The surface this binder covers on ARR22, a two-component response regulator from Phaseoleae, spans two helices and the loops nearby, mixing hydrophobic side chains with acidic ones. The binder is a 68-residue miniprotein with three helices.

Target sequence: MEGQSSNKRKAIAEPEWDYEFSALVVEEDADVRMAHKEILTLVGARTCDTVGNGQEAVNLHLNGKTFDLILMDFDMPGGDGFVTTNKLRSMGVHSLILSVSGPCSQDTVQRFLKEIPIDGHYIKPLTVQMLQEALQKLNLKP

Starting binder: SIEEQIKELQERLLQIMSEEVPPHSDKATNPDLSPEEKKAALDALKEFQKEIKGLVSQIKALKEKLNQ

Computed backbone of the complex, before any changes:
């Protein structure tokens, strides 16, 4: 099975350290922001930009930057991650957007998935398994 | 060497993220577990988050020292 489907299957079946994607981390806490960048780099991000708030994420896109994957912190004050996700989608951003937060109820996670145009939600700390799942979703996104 | 110390910290970070956190993360999100079991998993995740932040801080400090 080659072509479009093999592209997805090849990436899933043979995850390699040279698996290339671009990432953006949107996270207010400097230590968490750098931890997420380090982990993304270790699992194969070709580039990983970091910003400390939603407005900076919007500004990157206004300046023509694009990303395959966005890690969006939902612990930022004032619902900044929620607002930013909606704003990016309204701007036509089609990146895989994965929200992250401290532990929260499954009802809360289900509300996020229904009400905010994210592609998934993970609790902190991120795991290699979560990132590998994200890469599988990236290859499936049209 | 400083480079070896950085590599060892990165290896510990990957070990935590690939082997030690996942069982607790799985329990914390499992709807079939009791509140007590979920709380224990959540407490473990909180402690691992502290260790991860410490490792990243140490890696950053060593990288800065290497550039001096």
């Amino acid at each position: 099975m080659e072509g479009q489907s093999s592209n997805k299957r090849k990436a899933i079946a043979e995850p390699e350290w040279d698996y290339e994607f671009s990432a953006l981390v949107v996270e207010e806490d400097a230590d968490v922001r750098m931890a997420h960048k380090e982990i993304l780099t270790l699992v194969g991000a070709r580039t990983c930009d970091t910003v400390g708030n939603g407005q900076e994420a919007v500004n990157l896109h206004l300046n023509g930057k694009t990303f395959d994957l966005i890690l969006m912190d939902f612990d930022m004050p004032g619902g900044d991650g929620f607002v930013t996700t909606n704003k990016l989608r309204s701007m036509g951003v089609h990146s895989l957007i994965l929200s992250v937060s401290g532990p929260c109820s499954q009802d809360t996670v289900q509300r996020f998935l229904k009400e905010i145009p994210i592609d998934g939600h993970y609790i902190k700390p991120l795991t290699v398994q979560m990132l590998q799942e994200a890469l599988q979703k990236l290859n499936l996104k049209p | 060497s400083i480079e070896e110390q950085i590599k060892e910290l990165q290896e510990r970070l990957l070990q935590i993220m690939s082997e030690e956190v996942p069982p607790h993360s799985d329990k914390a999100t499992n709807p079939d577990l009791s509140p007590e079991e979920k709380k224990a998993a959540l407490d473990a995740l909180k402690e691992f988050q502290k260790e991860i932040k410490g490792l990243v801080s140490q890696i950053k400090a060593l990288k800065e020292k290497l550039n001096q």

All structures here are predictions, and each change in binding is a computer model's judgment of them rather than a measurement. Every trial swaps binder residues in the baseline, the best design so far.

## Trial 1

What happens with alanine in place of Leu14 and serine in place of Met17? The variant scores far below the starting design. Leu14 rests against target Leu42, while Met17 meets target Ile39, Leu126 and Thr127. With both shortened, the binder cannot be placed reliably, and the old contacts alone do not establish why.

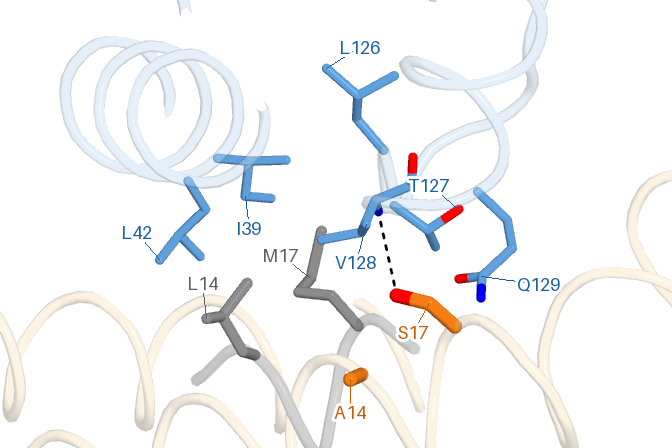
Alanine in place of Leu14 and serine in place of Met17 near target Ile39, Leu42 and Val128, with old side chains gray, new ones orange and target residues blue. Dashes in these pictures mark polar contacts in a single prediction; only those that persist from model to model count as bonds in the text.

## Trial 2

How about leucine in place of Val21, asparagine in place of Leu45 and glutamate in place of Lys53? Together they are expected to hurt badly. Val21 and Leu45 both cover target Pro125, and Lys53 forms a salt bridge with target Asp29. No dependable complex emerges, perhaps because polar asparagine suits the proline ring poorly or because glutamate faces another acid.

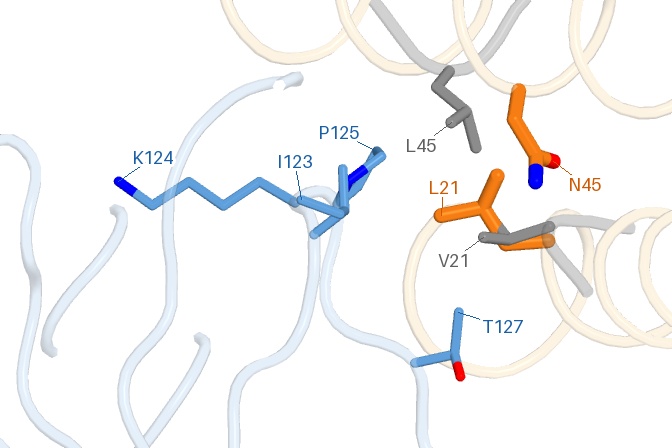
Leucine in place of Val21 and asparagine in place of Leu45, around target Pro125 and Thr127.

## Trial 3

What comes of serine in place of Met17 with asparagine in place of Pro22? This pair scores above the start and becomes the baseline. Ser17 gives up methionine's packing, and Asn22 only grazes target Met130. Elsewhere, Leu14 gains target Val128, Val21 gains target Met130 and Thr29 gains target Pro103, although Lys53 loses its salt bridge. The benefit may come from this redistribution of contacts.

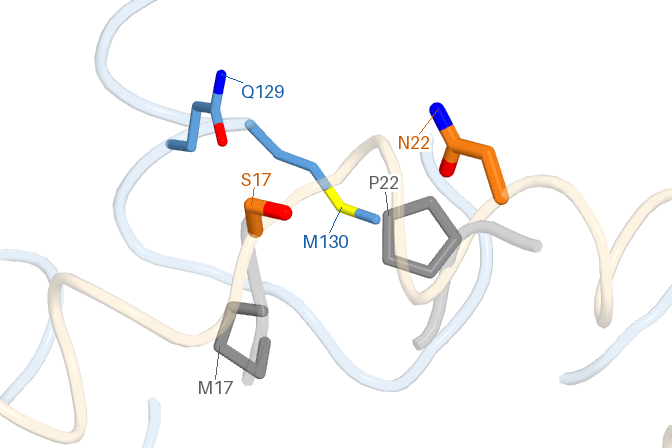
Serine in place of Met17 and asparagine in place of Pro22 near target Gln129 and Met130, with the old binder overlaid on the new pose.

## Trial 4

What does arginine in place of Leu45 do? It scores far below the baseline. Leu45, on the third helix, lies against target Pro125, and the arginine variant has no trustworthy docking position. A long, charged side chain probably makes a poor partner for that nonpolar ring.

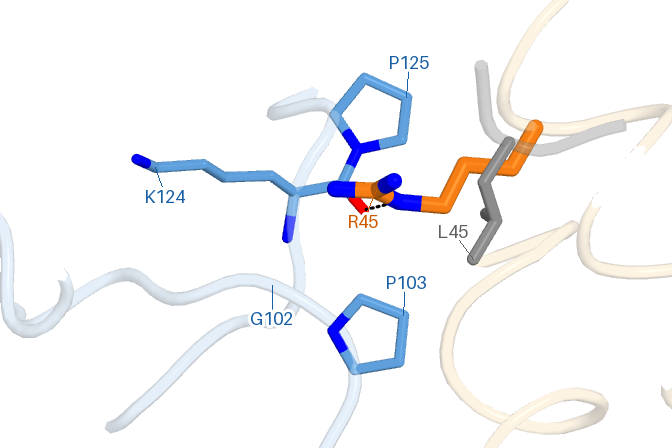
Arginine in place of Leu45, near target Pro103, Lys124 and Pro125.

## Trial 5

How does the binder fare with methionine in place of Leu13, aspartate in place of Ser18 and histidine in place of Glu19? These swaps are expected to hurt greatly. Leu13 touches target Leu42, while Ser18 and Glu19 hydrogen-bond to target Gln129. None of their replacements holds a steady contact. The binder shifts, gaining target Thr127 but losing packing on target Leu42, Val128 and Met130.

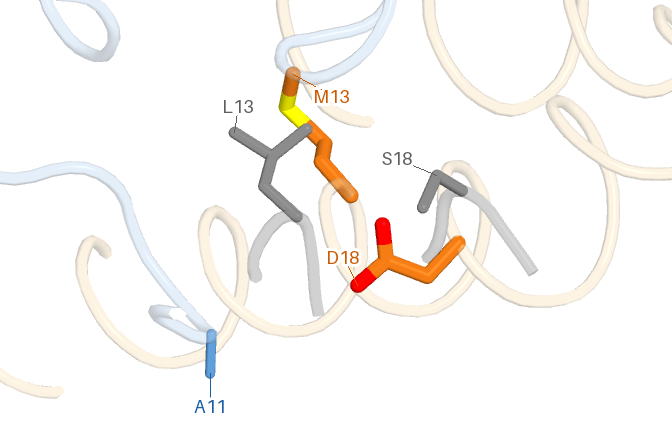
Aspartate in place of Ser18 and methionine in place of Leu13, with target Ala11 drawn and the old binder overlaid on the new pose.

## Trial 6

And alanine in place of Leu14, alone? It scores above the baseline and is kept. Both side chains, on the first helix, touch target Val128, so the contacts do not explain the gain. This design differs from the first trial's only by Asn22, which shows how strongly a swap's predicted effect can depend on the rest of the sequence.

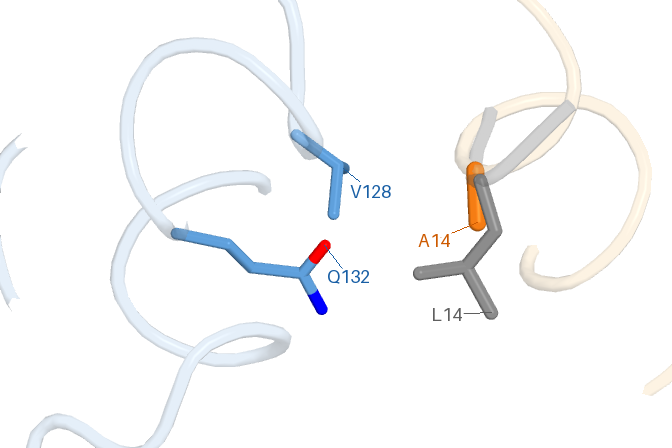
Alanine in place of Leu14, beside target Val128 and Gln132.

## Trial 7

What follows from serine in place of Ala14 and alanine in place of Glu19? The variant scores about level with the baseline, which stays. Ser14 still meets target Val128. Position 19 loses its hydrogen bond to target Gln129, and Ser18 loses one too, suggesting that these particular bonds contribute little.

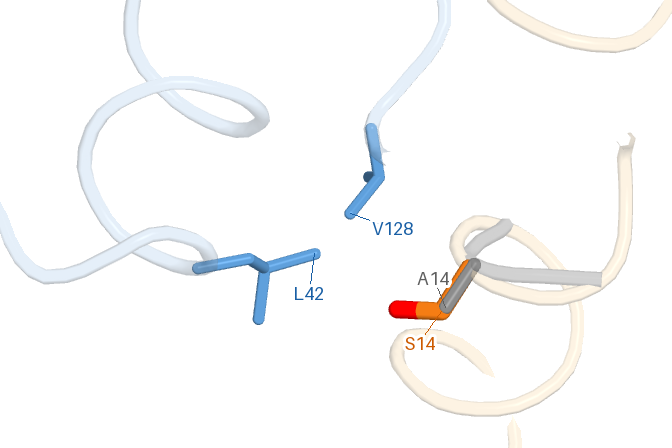
Serine in place of Ala14, near target Leu42 and Val128.

## Trial 8

What about valine in place of Ile16, leucine in place of Asn22 and leucine in place of Ala28? The result falls far below the baseline. Ile16 and Asn22 only brush the target, whereas Ala28 sits against target Pro103. No reliable arrangement is found afterward. Crowding at that proline or the loss of Asn22 could be responsible.

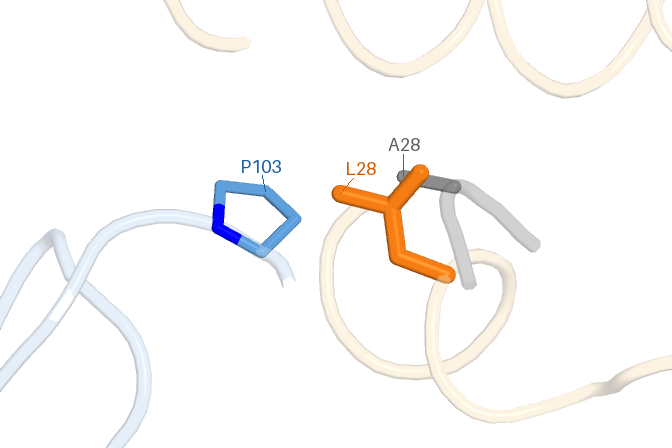
Leucine in place of Ala28 beside target Pro103, with the variant overlaid on the earlier pose.

## Trial 9

Where do methionine in place of Gln10 and serine in place of Ala14 leave the design? It scores far below the baseline. Gln10 hydrogen-bonds to target Glu38 and touches target Leu42, but neither Met10 nor Ser14 keeps a stable contact. Since Ser14 is tolerated in trial 7, suspicion falls on methionine, whose side chain cannot donate that bond.

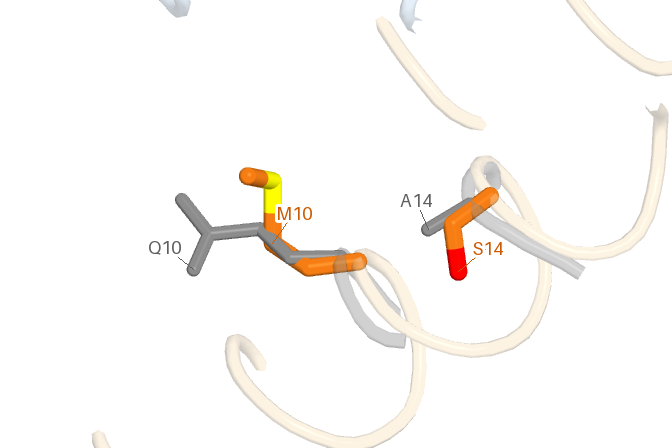
Methionine in place of Gln10 and serine in place of Ala14, with the old binder overlaid on the new pose.

## Trial 10

How does the third helix take phenylalanine in place of Leu42, arginine in place of Phe48 and glycine in place of Lys63? The combination is expected to hurt severely. The binder's Leu42 contacts target Pro103, Phe48 skims target Pro125, and Lys63 pairs with target Glu38. Glycine removes that charge and may loosen the helix, but with the variant's placement uncertain, any of the swaps could be at fault.

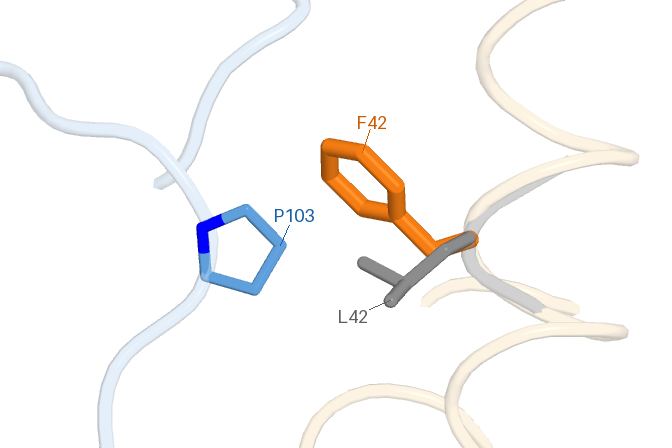
Phenylalanine in place of the binder's Leu42 beside target Pro103, with the variant overlaid on the earlier pose.

## Trial 11

What is the effect of leucine in place of Val21 and asparagine in place of Val56? The pair scores far below the baseline and yields no convincing complex. Val21 spans target Pro125 and Met130, and Val56 nestles against target Met34, Ala35 and Glu38. Both sites plausibly prefer something compact and nonpolar, whereas leucine adds bulk and asparagine adds polarity.

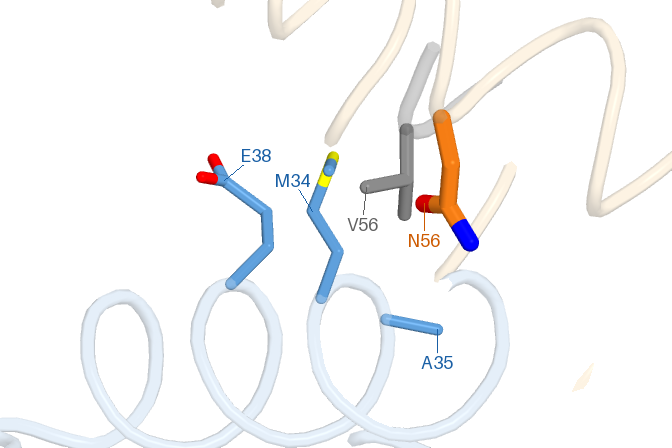
Asparagine in place of Val56 near target Met34, Ala35 and Glu38, with the variant overlaid on the earlier pose.

## Trial 12

What if the binder has valine in place of Leu13, asparagine in place of Ser18 and alanine in place of Glu19? This is expected to hurt a great deal. Leu13 reaches target Ile39 and Leu42, and Ser18 engages target Gln129 and Met130, but the variant's contacts cannot be trusted. Ala19 is tolerated in trial 7, making the other swaps likelier causes.

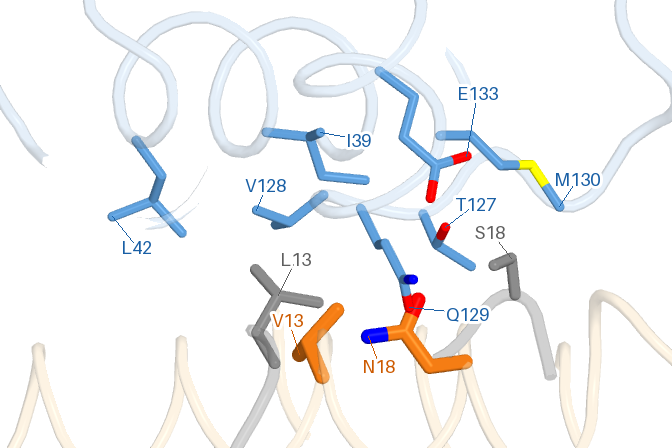
Asparagine in place of Ser18 and valine in place of Leu13 near target Ile39, Leu42 and Gln129, with the variant overlaid on the earlier pose.

## Trial 13

How do lysine in place of Pro23, tyrosine in place of Phe48 and glutamate in place of Gln49 perform? They score above the baseline, and all carry forward. Their own contacts hardly change: position 23 has no steady partner, 48 skims target Pro125, and 49 still leans on it. Ala14 gains a backbone hydrogen bond to target Gln129, which may contribute, while Ala28 leaves target Pro103. No single swap can take the credit.

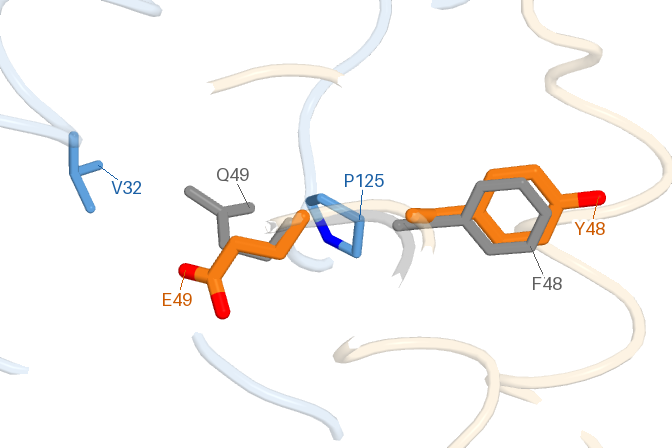
Glutamate in place of Gln49 and tyrosine in place of Phe48, near target Val32 and Pro125.

## Trial 14

What does methionine in place of Ile52 bring? It is expected neither to help nor to hurt, so Ile52 stays. Isoleucine touches target Pro125, while the longer methionine reaches target Ala35, Ile39 and Leu126 instead. Leu45 also loses touch with that proline, so gains and losses may cancel.

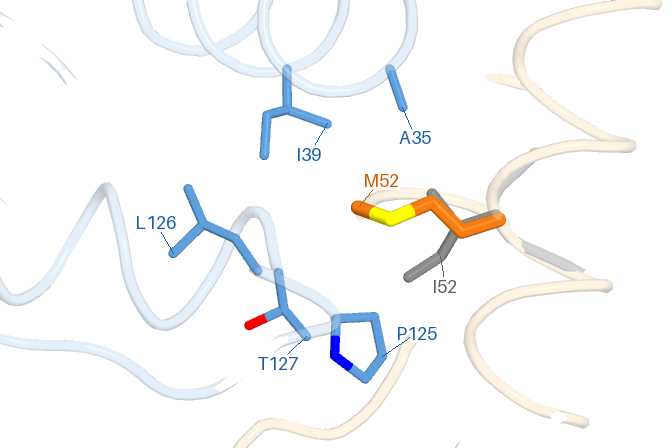
Methionine in place of Ile52, among target Ala35, Ile39, Pro125 and Leu126.

## Trial 15

What results from tyrosine in place of Leu13, valine in place of Ile16 and glutamate in place of Lys63? The variant scores far below the baseline and has no clear binding position. Ile16 makes only glancing contact, but tyrosine may be too bulky where Leu13 meets target Leu42. Glutamate at 63 would also turn attraction to target Glu38 into repulsion.

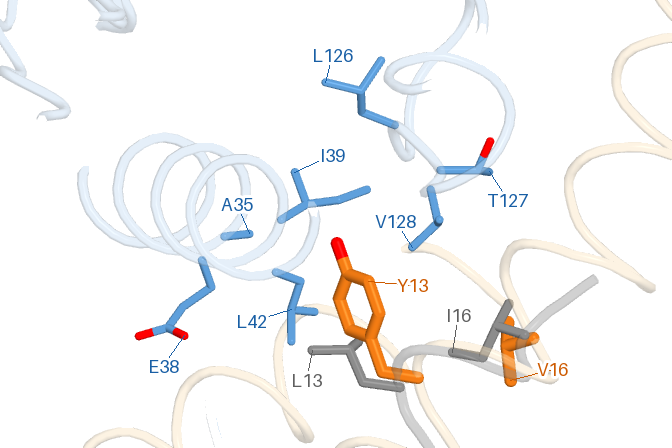
Tyrosine in place of Leu13 and valine in place of Ile16, near target Glu38, Ile39, Leu42 and Thr127.

## Trial 16

And glutamine in place of Leu13, methionine in place of Glu49 and alanine in place of Ile59? The set is expected to hurt sharply. The original residues lie against target Leu42, Pro125 and Glu38, respectively, and no credible fit is predicted without them. Thinner hydrophobic packing at 13 and 59 is one possible reason.

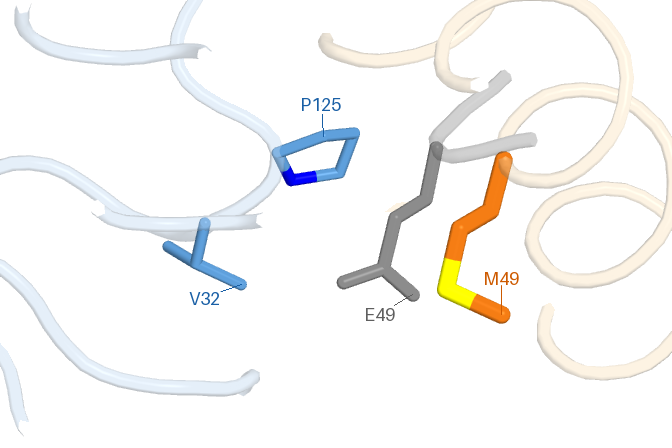
Methionine in place of Glu49 near target Val32 and Pro125, with the variant overlaid on the earlier pose.

## Trial 17

How does tyrosine in place of Ser18 compare? It scores about the same as the baseline and is not adopted. Tyrosine keeps the backbone hydrogen bond to target Gln129 and the packing on target Met130, but trades serine's other bond to that glutamine for one to target Glu133. The exchange appears to be even.

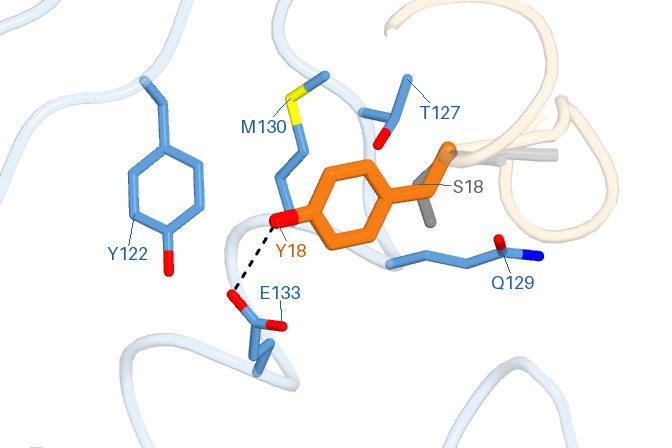
Tyrosine in place of Ser18, near target Gln129, Met130 and Glu133.

## The design and its target

The best design comes from trial 13 and scores far above the start. It carries Ala14, Ser17, Asn22, Lys23, Tyr48 and Glu49.

Final binder: SIEEQIKELQERLAQISSEEVNKHSDKATNPDLSPEEKKAALDALKEYEKEIKGLVSQIKALKEKLNQ

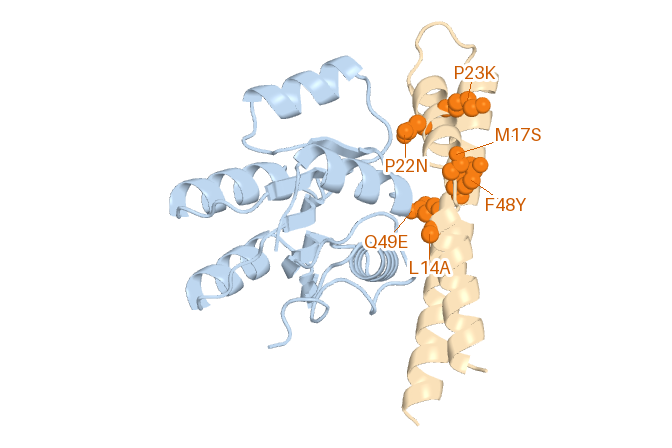
The whole final complex, with the target pale blue, the binder pale orange and side chains that differ from the start as orange spheres.

The predictions favor a binder that surrounds target Pro125 with nonpolar side chains at 21, 45 and 52, joined by Glu49. Along the target helix running through Met34, Glu38 and Leu42, they favor hydrophobic Leu13, Val56 and Ile59 on the binder, flanked by polar Gln10 and a positive Lys63 facing target Glu38. Near target Val128 and Gln129, they favor small residues at 14 and 17, provided Asn22 accompanies them, and backbone hydrogen bonds from 14 and 18. Position 18 accepts serine or tyrosine, and 52 isoleucine or methionine.

The clearest thing to avoid is arginine at 45. Replacing Gln10 or Leu13, enlarging Val21, making 45 or 56 polar, and removing the positive charge at 63 also look unfavorable, though that evidence comes only from combined swaps.